A tyrosine on a strand of ACP phosphodiesterase from Bacillota marks the site considered here, a surface that also takes in nearby loops bearing leucines, lysines and acidic residues. The binder is a 64-residue miniprotein with two helices. All structures and binding outcomes described here are computed, and none has been checked by experiment.

Target sequence: MTVLFINTCVRKQSRTHQLAQYFLEKWNDPDVIEINPENENIRSLDAQTLHIRDHALYENDLDHPVLKYARQFAEADTIVIAAPYWDLSFPAALKVYLERVNAVGVTFYYDESGYPHGLCKAKRLVYIATAGGPLISDVYGYGYVRQLCKTFYEIPETVHFIAENLDMPDTDVEKSLADVRTEMDEWMKQTR

Starting binder sequence: MMTARERRARNLERVIRRWRARLADLEEELRRTTDPEMREYLERKIDIVAFFIGMLERRLERLR

The predicted pose of the binder on its target:
């Protein structure tokens, strides 16, 4: 069983990263692949990179290095994303990573009527976040990823673990993080 | 020396073989699974992959 851990945290002391590490330890699958998109130097698709990818797909050359992240994503059994809640959404590093993942014939395909169908192996995606203030809306971060799973990847279960208000003066941060860990434990009991 | 068309066909044959292996793995998993909800999920994935293989096979025929 392979876990693909997509880590968009900037600092190792990140509370989002701490929650993700707790999840990975408790989930305890033996094969964890960690990707930090910034450390991989993943950039926006420019015209040259788009041409290279489109040509590889036209040639049916699915082993081409330009498709590495799409193949890896499609083959994982569990996907775990650590993405702090920034400006209603996730850090830009996640978006540029997802642009590499969305490859026709690798992570999804279009049927003859133009509707997408998922080719990903994963049964679940776990989205882990923290927010300094209240979670105003989950539509543009977790919700975007959830919609990709529904529309393209066909990953049937997505779950959102978030601790909010961590920078508010009245928040007991330790209790907030412990509550999220308890939610994770309960979800794992029902899922495993 | 292979032509571009021959190279595309050979690559597509490799892609089809990978998806057939994936399909066989799904079918084996279904045989080992008794939970009704998991069986329904696996049957859906098998249908999706089998349809995709069929599309790839028709594409291969057009290359030959």
């Amino acid at each position: 069983m392979t876990v693909l851990f997509i880590n968009t945290c900037v600092r190792k002391q990140s509370r989002t990263h701490q929650l993700a590490q707790y999840f990975l330890e408790k989930w305890n699958d033996p094969d964890v692949i960690e990707i930090n998109p910034e450390n991989e130097n993943i950039r926006s698709l420019d015209a040259q990179t788009l041409h290279i990818r489109d040509h590889a797909l036209y040639e049916n050359d699915l082993d081409h290095p330009v498709l590495k992240y799409a193949r890896q994503f499609a083959e994982a059994d569990t996907i775990v994303i650590a993405a702090p809640y920034w400006d209603l959404s996730f850090p830009a590093a996640l978006k540029v990573y997802l642009e590499r993942v969305n490859a026709v014939g690798v992570t999804f395909y279009y049927d003859e009527s133009g509707y997408p169908h998922g080719l990903c192996k994963a049964k679940r995606l776990v989205y882990i976040a923290t927010a300094g203030g209240p979670l105003i809306s989950d539509v543009y971060g977790y919700g975007y990823v959830r919609q990709l799973c529904k529309t393209f990847y066909e990953i049937p279960e997505t779950v959102h673990f978030i601790a909010e208000n961590l920078d508010m003066p009245d928040t007991d941060v330790e209790k907030s993080l412990a509550d999220v860990r308890t939610e994770m434990d309960e979800w794992m009991k029902q899922t495993r | 020396m292979m032509t571009a068309r021959e190279r595309r066909a050979r690559n597509l044959e490799r892609v089809i073989r990978r998806w057939r292996a994936r399909l066989a793995d799904l079918e084996e998993e279904l045989r080992r699974t008794t939970d009704p909800e998991m069986r329904e999920y696996l049957e859906r994935k098998i249908d999706i992959v089998a349809f995709f293989i069929g599309m790839l096979e028709r594409r291969l025929e057009r290359l030959r």

The starting binder is the first working design, and each new design is compared with the working design from which it is made.

The first design combines R7Y in the first helix with Y41R and K45R in the second. Binder R7 forms a salt bridge with target E59, Y41 rests against target K123 and P156, and K45 hydrogen-bonds to the backbone of target C120. The design is predicted to bind more weakly and is set aside. Y7 lies against E59 without pairing charges, R45 bonds to the target backbone at G118 and E154, and R41 finds no lasting partner. Losing the ring at position 41 may be costly, since proline and the carbon chain of lysine both offer nonpolar surface.

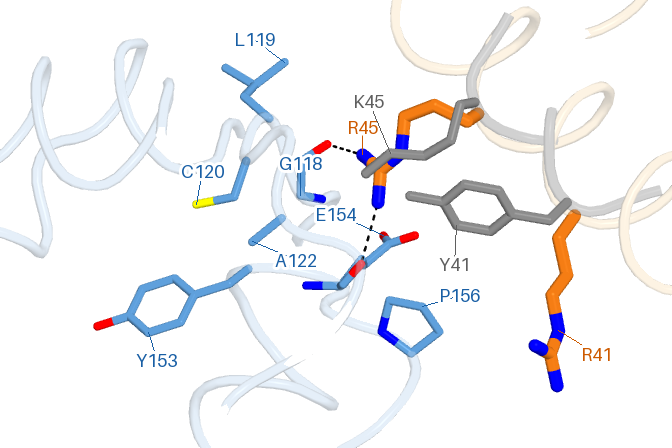
K45R and Y41R are shown with old side chains in gray, new ones in orange, and target residues, including G118, C120, E154 and P156, in blue. The close-ups each come from a single predicted structure, whose polar contacts are dashed; the text follows the consensus of the predictions, so the two can differ.

The second design carries R7K, R44Y and F52S. Binder R7 and R44 pair with target E59 and E154, respectively, while F52, on the second helix, sits against target G105, Y109 and L119. Predicted binding is greatly reduced, and the changes are dropped. The binder cannot be placed reliably on the target, so its new contacts are unknown. Serine probably leaves the nonpolar patch uncovered, although removing the charge at position 44 may also matter.

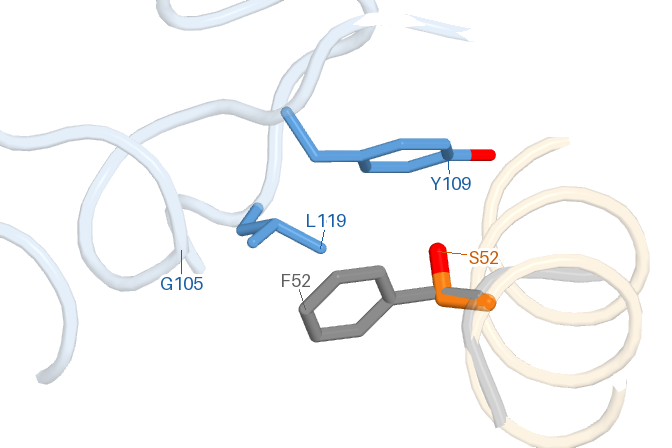
F52S is laid onto the earlier design's pose, beside target G105, Y109 and L119.

The third design makes E37D and Y41F in the second helix. Binder E37 has no regular partner, and Y41 lies on target K123 and P156. The pair is predicted to stabilize the complex, and this becomes the working design. F41 keeps the same packing, and D37 just brushes K123. Binder K45 adds hydrogen bonds to the target backbone at Y153 and E154, and binder R22 does so at L119, while binder E29 loses its salt bridge to K123. The ring seems to serve well without its hydroxyl, but neither change can be credited alone.

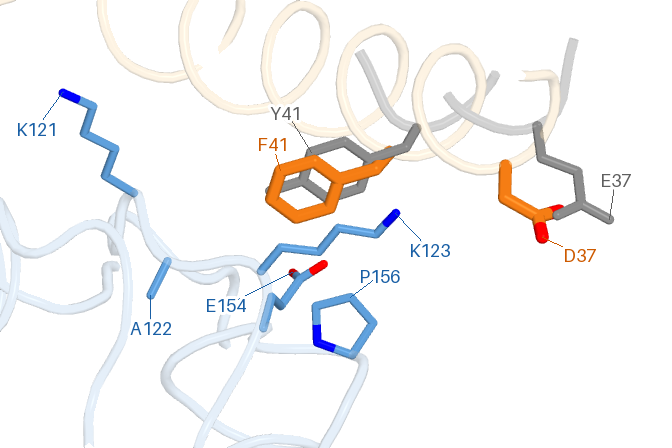
Y41F and E37D are shown near target K121, A122, K123, E154 and P156.

Next come F52I and R59E. Binder F52 spans target G105, Y109 and L119, and binder R59 hydrogen-bonds to target N60. This design is expected to reduce affinity sharply and is not kept. Of that patch, I52 reaches only Y109, and binder E59 makes no steady contact. Binder I48 also loses its hold on Y109. A shorter, branched side chain probably cannot cover the area of a flat ring, and a new carboxylate may be unwelcome near the target's acidic loop.

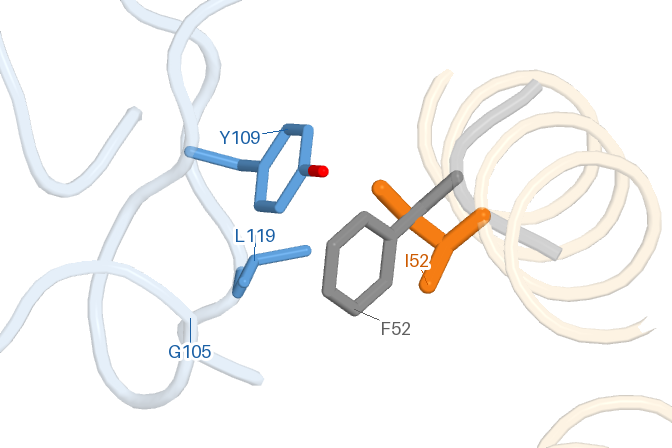
F52I is shown with target G105, Y109 and L119.

W19I and F52L alter an aromatic residue on each helix. Both old rings touch target L119, and F52 also meets target G105 and Y109. The result is predicted to bind far more weakly, so the working design stands. I19 is out of steady contact, while L52 retains Y109 and L119 but misses G105. The two rings appear to enclose L119 together in a way that smaller side chains, though still hydrophobic, do not reproduce.

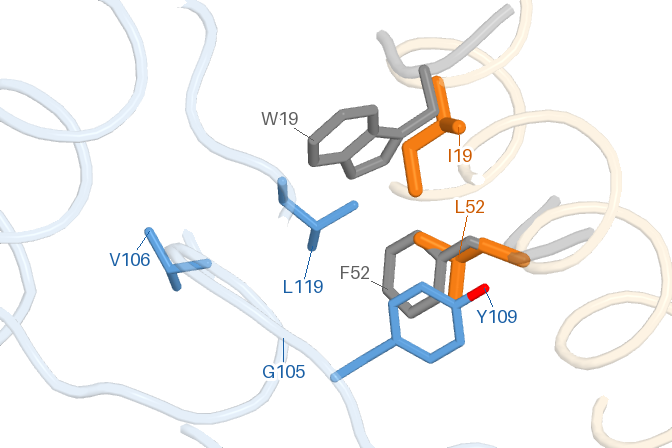
F52L and W19I are shown with target G105, V106, Y109 and L119.

The sixth design pairs R8M with F41Q. Binder R8 lies along target Y58 and E59 and bonds through its own backbone to target N60, while F41 covers target K123 and P156. Predicted binding is reduced, and neither change is carried forward. M8 preserves the arginine's contacts, whereas Q41 keeps only P156. Binder M38 also leaves K123, and binder R22 and K45 give up some bonds to the target backbone. The polar replacement at position 41 is thus the likelier cause, though it is not tested alone.

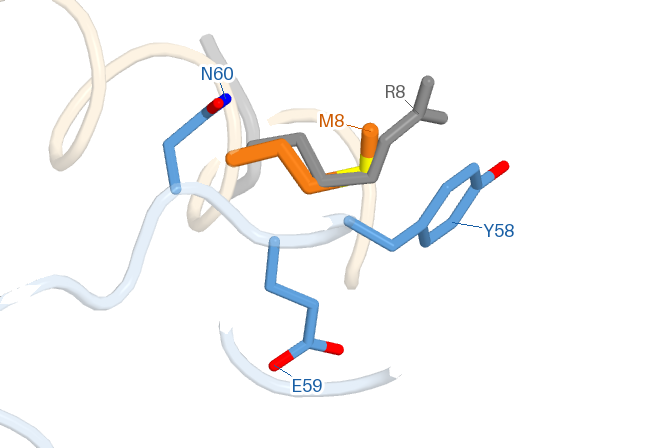
R8M is shown beside target Y58, E59 and N60.

The seventh design introduces N11T, R18Q and F52Y. Binder N11 bonds to the backbone of target E59 and touches target N60, R18 pairs with target D63, and F52 occupies its patch beside target Y109. Together the changes are predicted to be very harmful, and they are discarded. Y52 keeps the ring's packing and adds a hydrogen bond to the backbone of target G105, so its contacts do not explain the loss. T11 shifts to target D61, Q18 holds D63 by a hydrogen bond only, and binder R7 and R8 lose their bonds to E59 and N60, respectively. A loosened first helix may be responsible, as may the cost of removing water from the new hydroxyl.

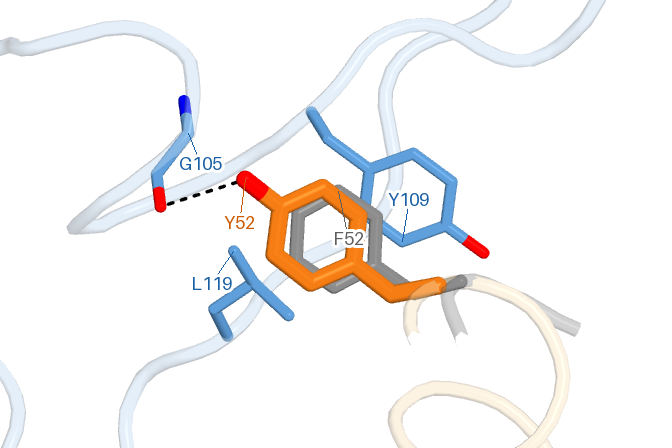
F52Y is shown against target G105, Y109 and L119.

F41K, K45H and F52L all fall on the second helix. Binder F41 rests on target K123 and P156, K45 bonds to the target backbone at C120, Y153 and E154, and F52 covers target G105, Y109 and L119. The combination is predicted to destabilize the complex severely and is left behind. K41 retains only P156, H45 merely grazes C120 and E154, and L52 again misses G105. Histidine probably lacks lysine's reach toward backbone carbonyls, and a positive charge at position 41 may sit poorly beside K123.

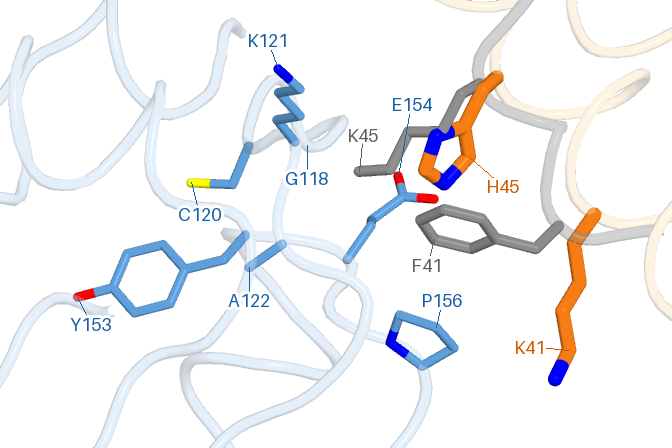
K45H and F41K are shown among target residues including C120, Y153, E154 and P156.

The ninth design contains R18Q, W19E and D37V. Binder R18 forms a salt bridge with target D63, W19 leans on target L119, and D37 lightly touches target K123. It is predicted to bind more weakly than the working design, which is retained. Q18 scarcely reaches D63, and neither E19 nor V37 has a lasting contact. Binder R14 takes over the salt bridge with D63, which may soften the loss, but a carboxylate is an unlikely substitute for tryptophan next to a leucine.

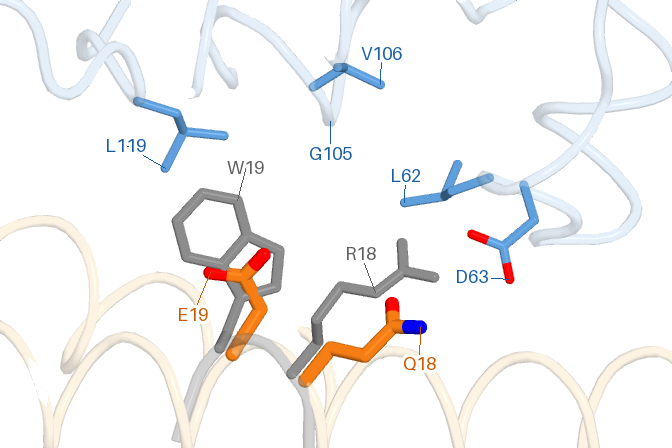
R18Q and W19E are shown with target L62, D63, G105, V106 and L119.

R7Q, R22Q and F52N each install a neutral amide. Binder R7 pairs with target E59, R22 bonds to the target backbone at L119 and C120 while lying against K121, and F52 fills the patch at target Y109. A large reduction in affinity is expected, and the changes are not adopted. No dependable binding arrangement emerges, so new contacts cannot be assigned. The design containing F52S behaves likewise, which suggests that a small polar residue at position 52 removes an anchor, although both designs also alter R7.

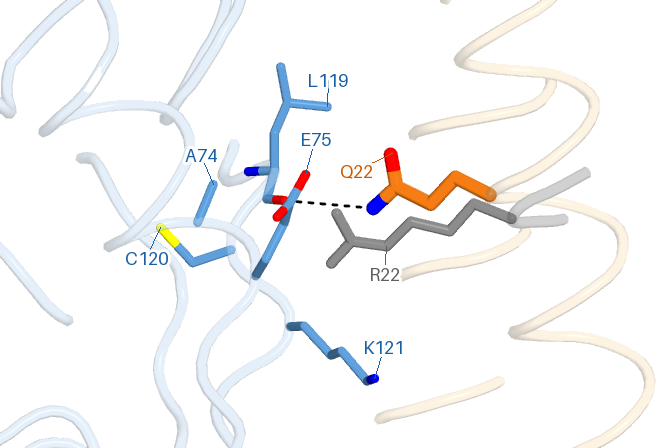
R22Q is shown near target A74, E75, L119, C120 and K121.

The eleventh design joins R18W to I48E. Binder R18 pairs with target D63, and I48 both lies against target Y109 and bonds to it through the binder backbone. Predicted binding is much reduced, and the working design stays. W18 moves onto target E75. E48 hydrogen-bonds to target Y109 and H117 and rests against the latter, but its charge comes close to that of target E154. Repulsion there, together with the lost salt bridge, probably outweighs the new bonds.

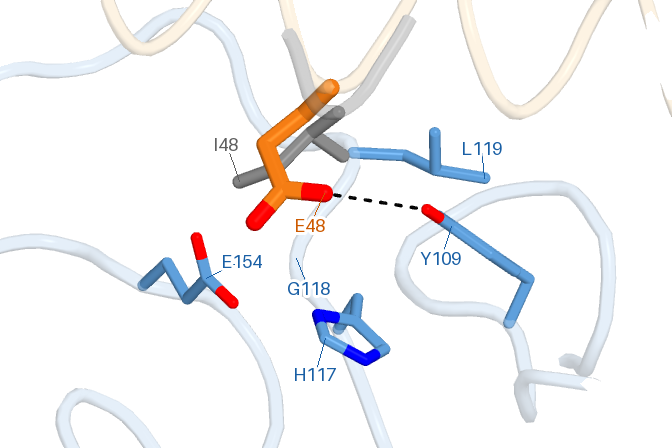
I48E is shown with target Y109, H117, G118, L119 and E154.

The twelfth design makes D47E, I48V and F51A in the second helix. Binder D47 has no steady partner, while I48 and F51 both lie against target Y109. This design is predicted to bind more tightly and becomes the working design. E47 remains free, A51 only skims Y109, and V48 lightly touches target Y109, H117, G118, L119 and E154. Binder K45 loses its bond to target Y153. These thinner contacts do not account for the gain, though smaller side chains may let the helix settle more comfortably.

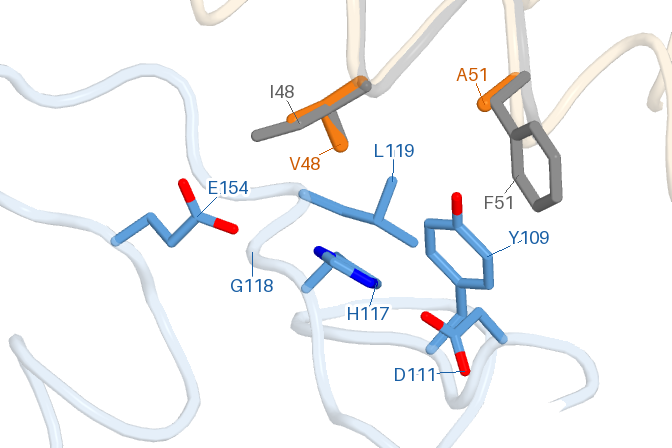
I48V and F51A are shown with target Y109, D111, H117, G118, L119 and E154.

P36R, M38T and E43Q lie toward the start of the second helix. Of the old binder residues, only M38 has a regular contact, against target K123. The changes are predicted to be harmless but bring no clear gain, and they are not kept. T38 hydrogen-bonds to K123, while R36 and Q43 stay clear of the target. Lysine has both a carbon chain and a charged tip, so one kind of contact can plausibly replace the other.

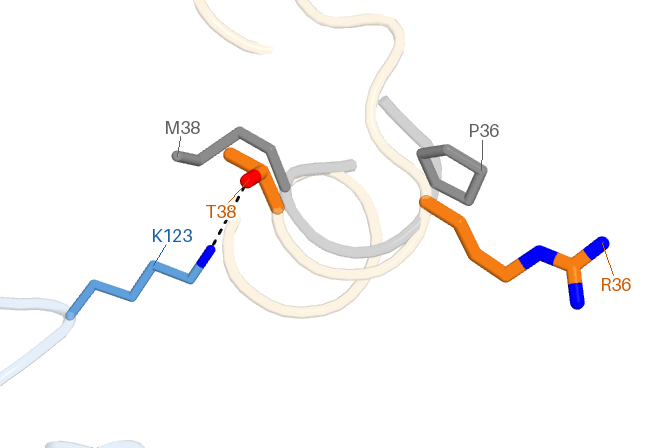
M38T and P36R are shown with target K123.

The fourteenth design applies D37G and M38Q, where binder D37 brushes target K123 and M38 rests against it. Predicted binding is essentially unchanged, and the working design remains. G37 has no steady contact, and Q38 hydrogen-bonds to K123. This edge of the interface again seems to accept a polar partner, and the light touch of D37 appears dispensable.

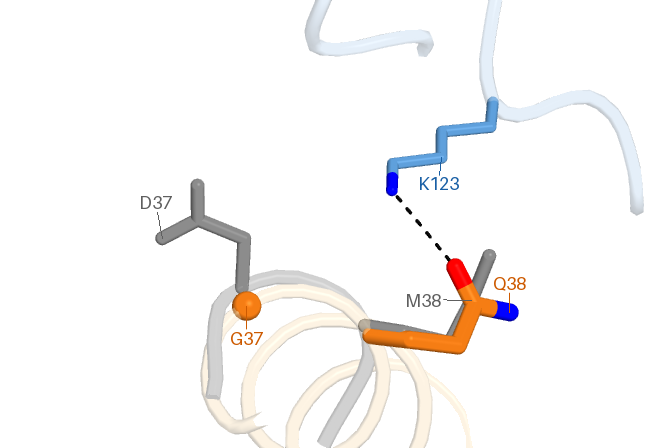
M38Q and D37G are shown beside target K123.

The fifteenth design brings together R7L, D37E and F41I. Binder R7 pairs with target E59, D37 grazes target K123, and F41 now lies on target A122, K123 and P156. It is predicted to bind about as tightly as the working design and does not replace it. L7 and E37 lack steady contacts, and I41 keeps only P156. However, binder L42 and E29 engage K123, and binder R22 bonds to the backbone of target A74. These contacts may compensate, and position 41 seems to need nonpolar character more than a ring.

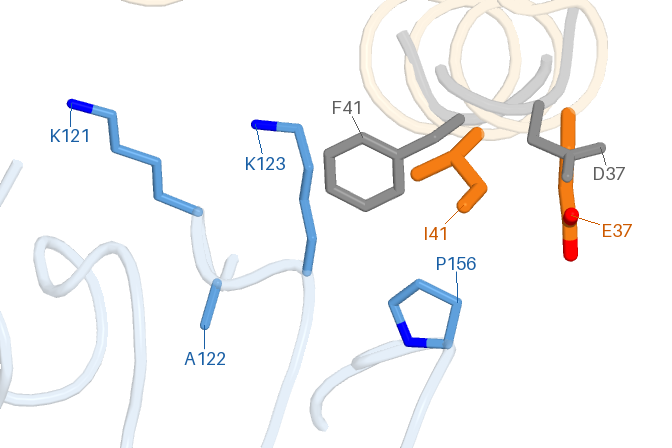
F41I and D37E are shown with target K121, A122, K123 and P156.

The best design overall is the twelfth, which carries E37D, Y41F, D47E, I48V and F51A. It is predicted to bind far more tightly than the starting binder, and its interface is modelled with confidence.

Final binder sequence: MMTARERRARNLERVIRRWRARLADLEEELRRTTDPDMREFLERKIEVVAAFIGMLERRLERLR

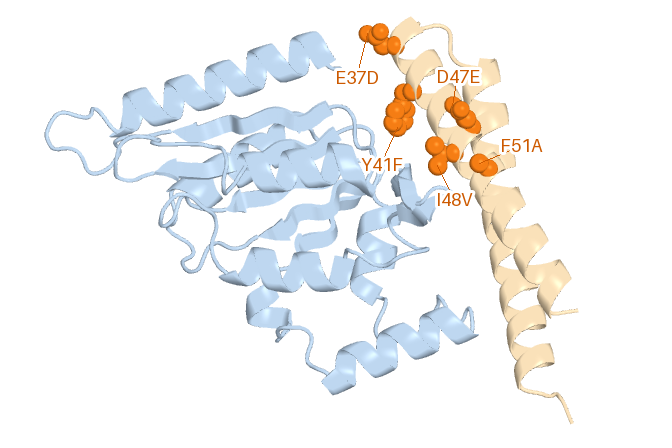
The whole final complex is shown with the target in pale blue, the binder in pale orange, and side chains that differ from the start as orange spheres.

Against this target, the predictions favor a nonpolar center with charged partners around it. Binder F52 covers target G105, Y109 and L119, supported by binder W19 on L119 and M55 on Y109. Every design that replaces F52 is predicted to bind far more weakly, even with tyrosine, although each also carries other changes. Binder position 41 favors a hydrophobic side chain against target P156, with phenylalanine in the best design and isoleucine apparently tolerated. At binder positions 48 and 51, the smaller valine and alanine are favored as a set with D47E.

Around this center, the best design directs binder K45 toward the target backbone at C120 and E154, and pairs binder R18, R44 and R58 with target D63, E154 and E112, respectively. Binder R8, N11, L12 and V15 hold the target stretch from Y58 to L62. The salt bridge from binder R7 appears replaceable, and binder positions 36 to 38 and 43 allow variety. The predictions disfavor designs that shrink the rings at binder positions 19 and 52, put a charge or an amide at 41, give up the arginine at 18, or place an acid at 48 beside target E154.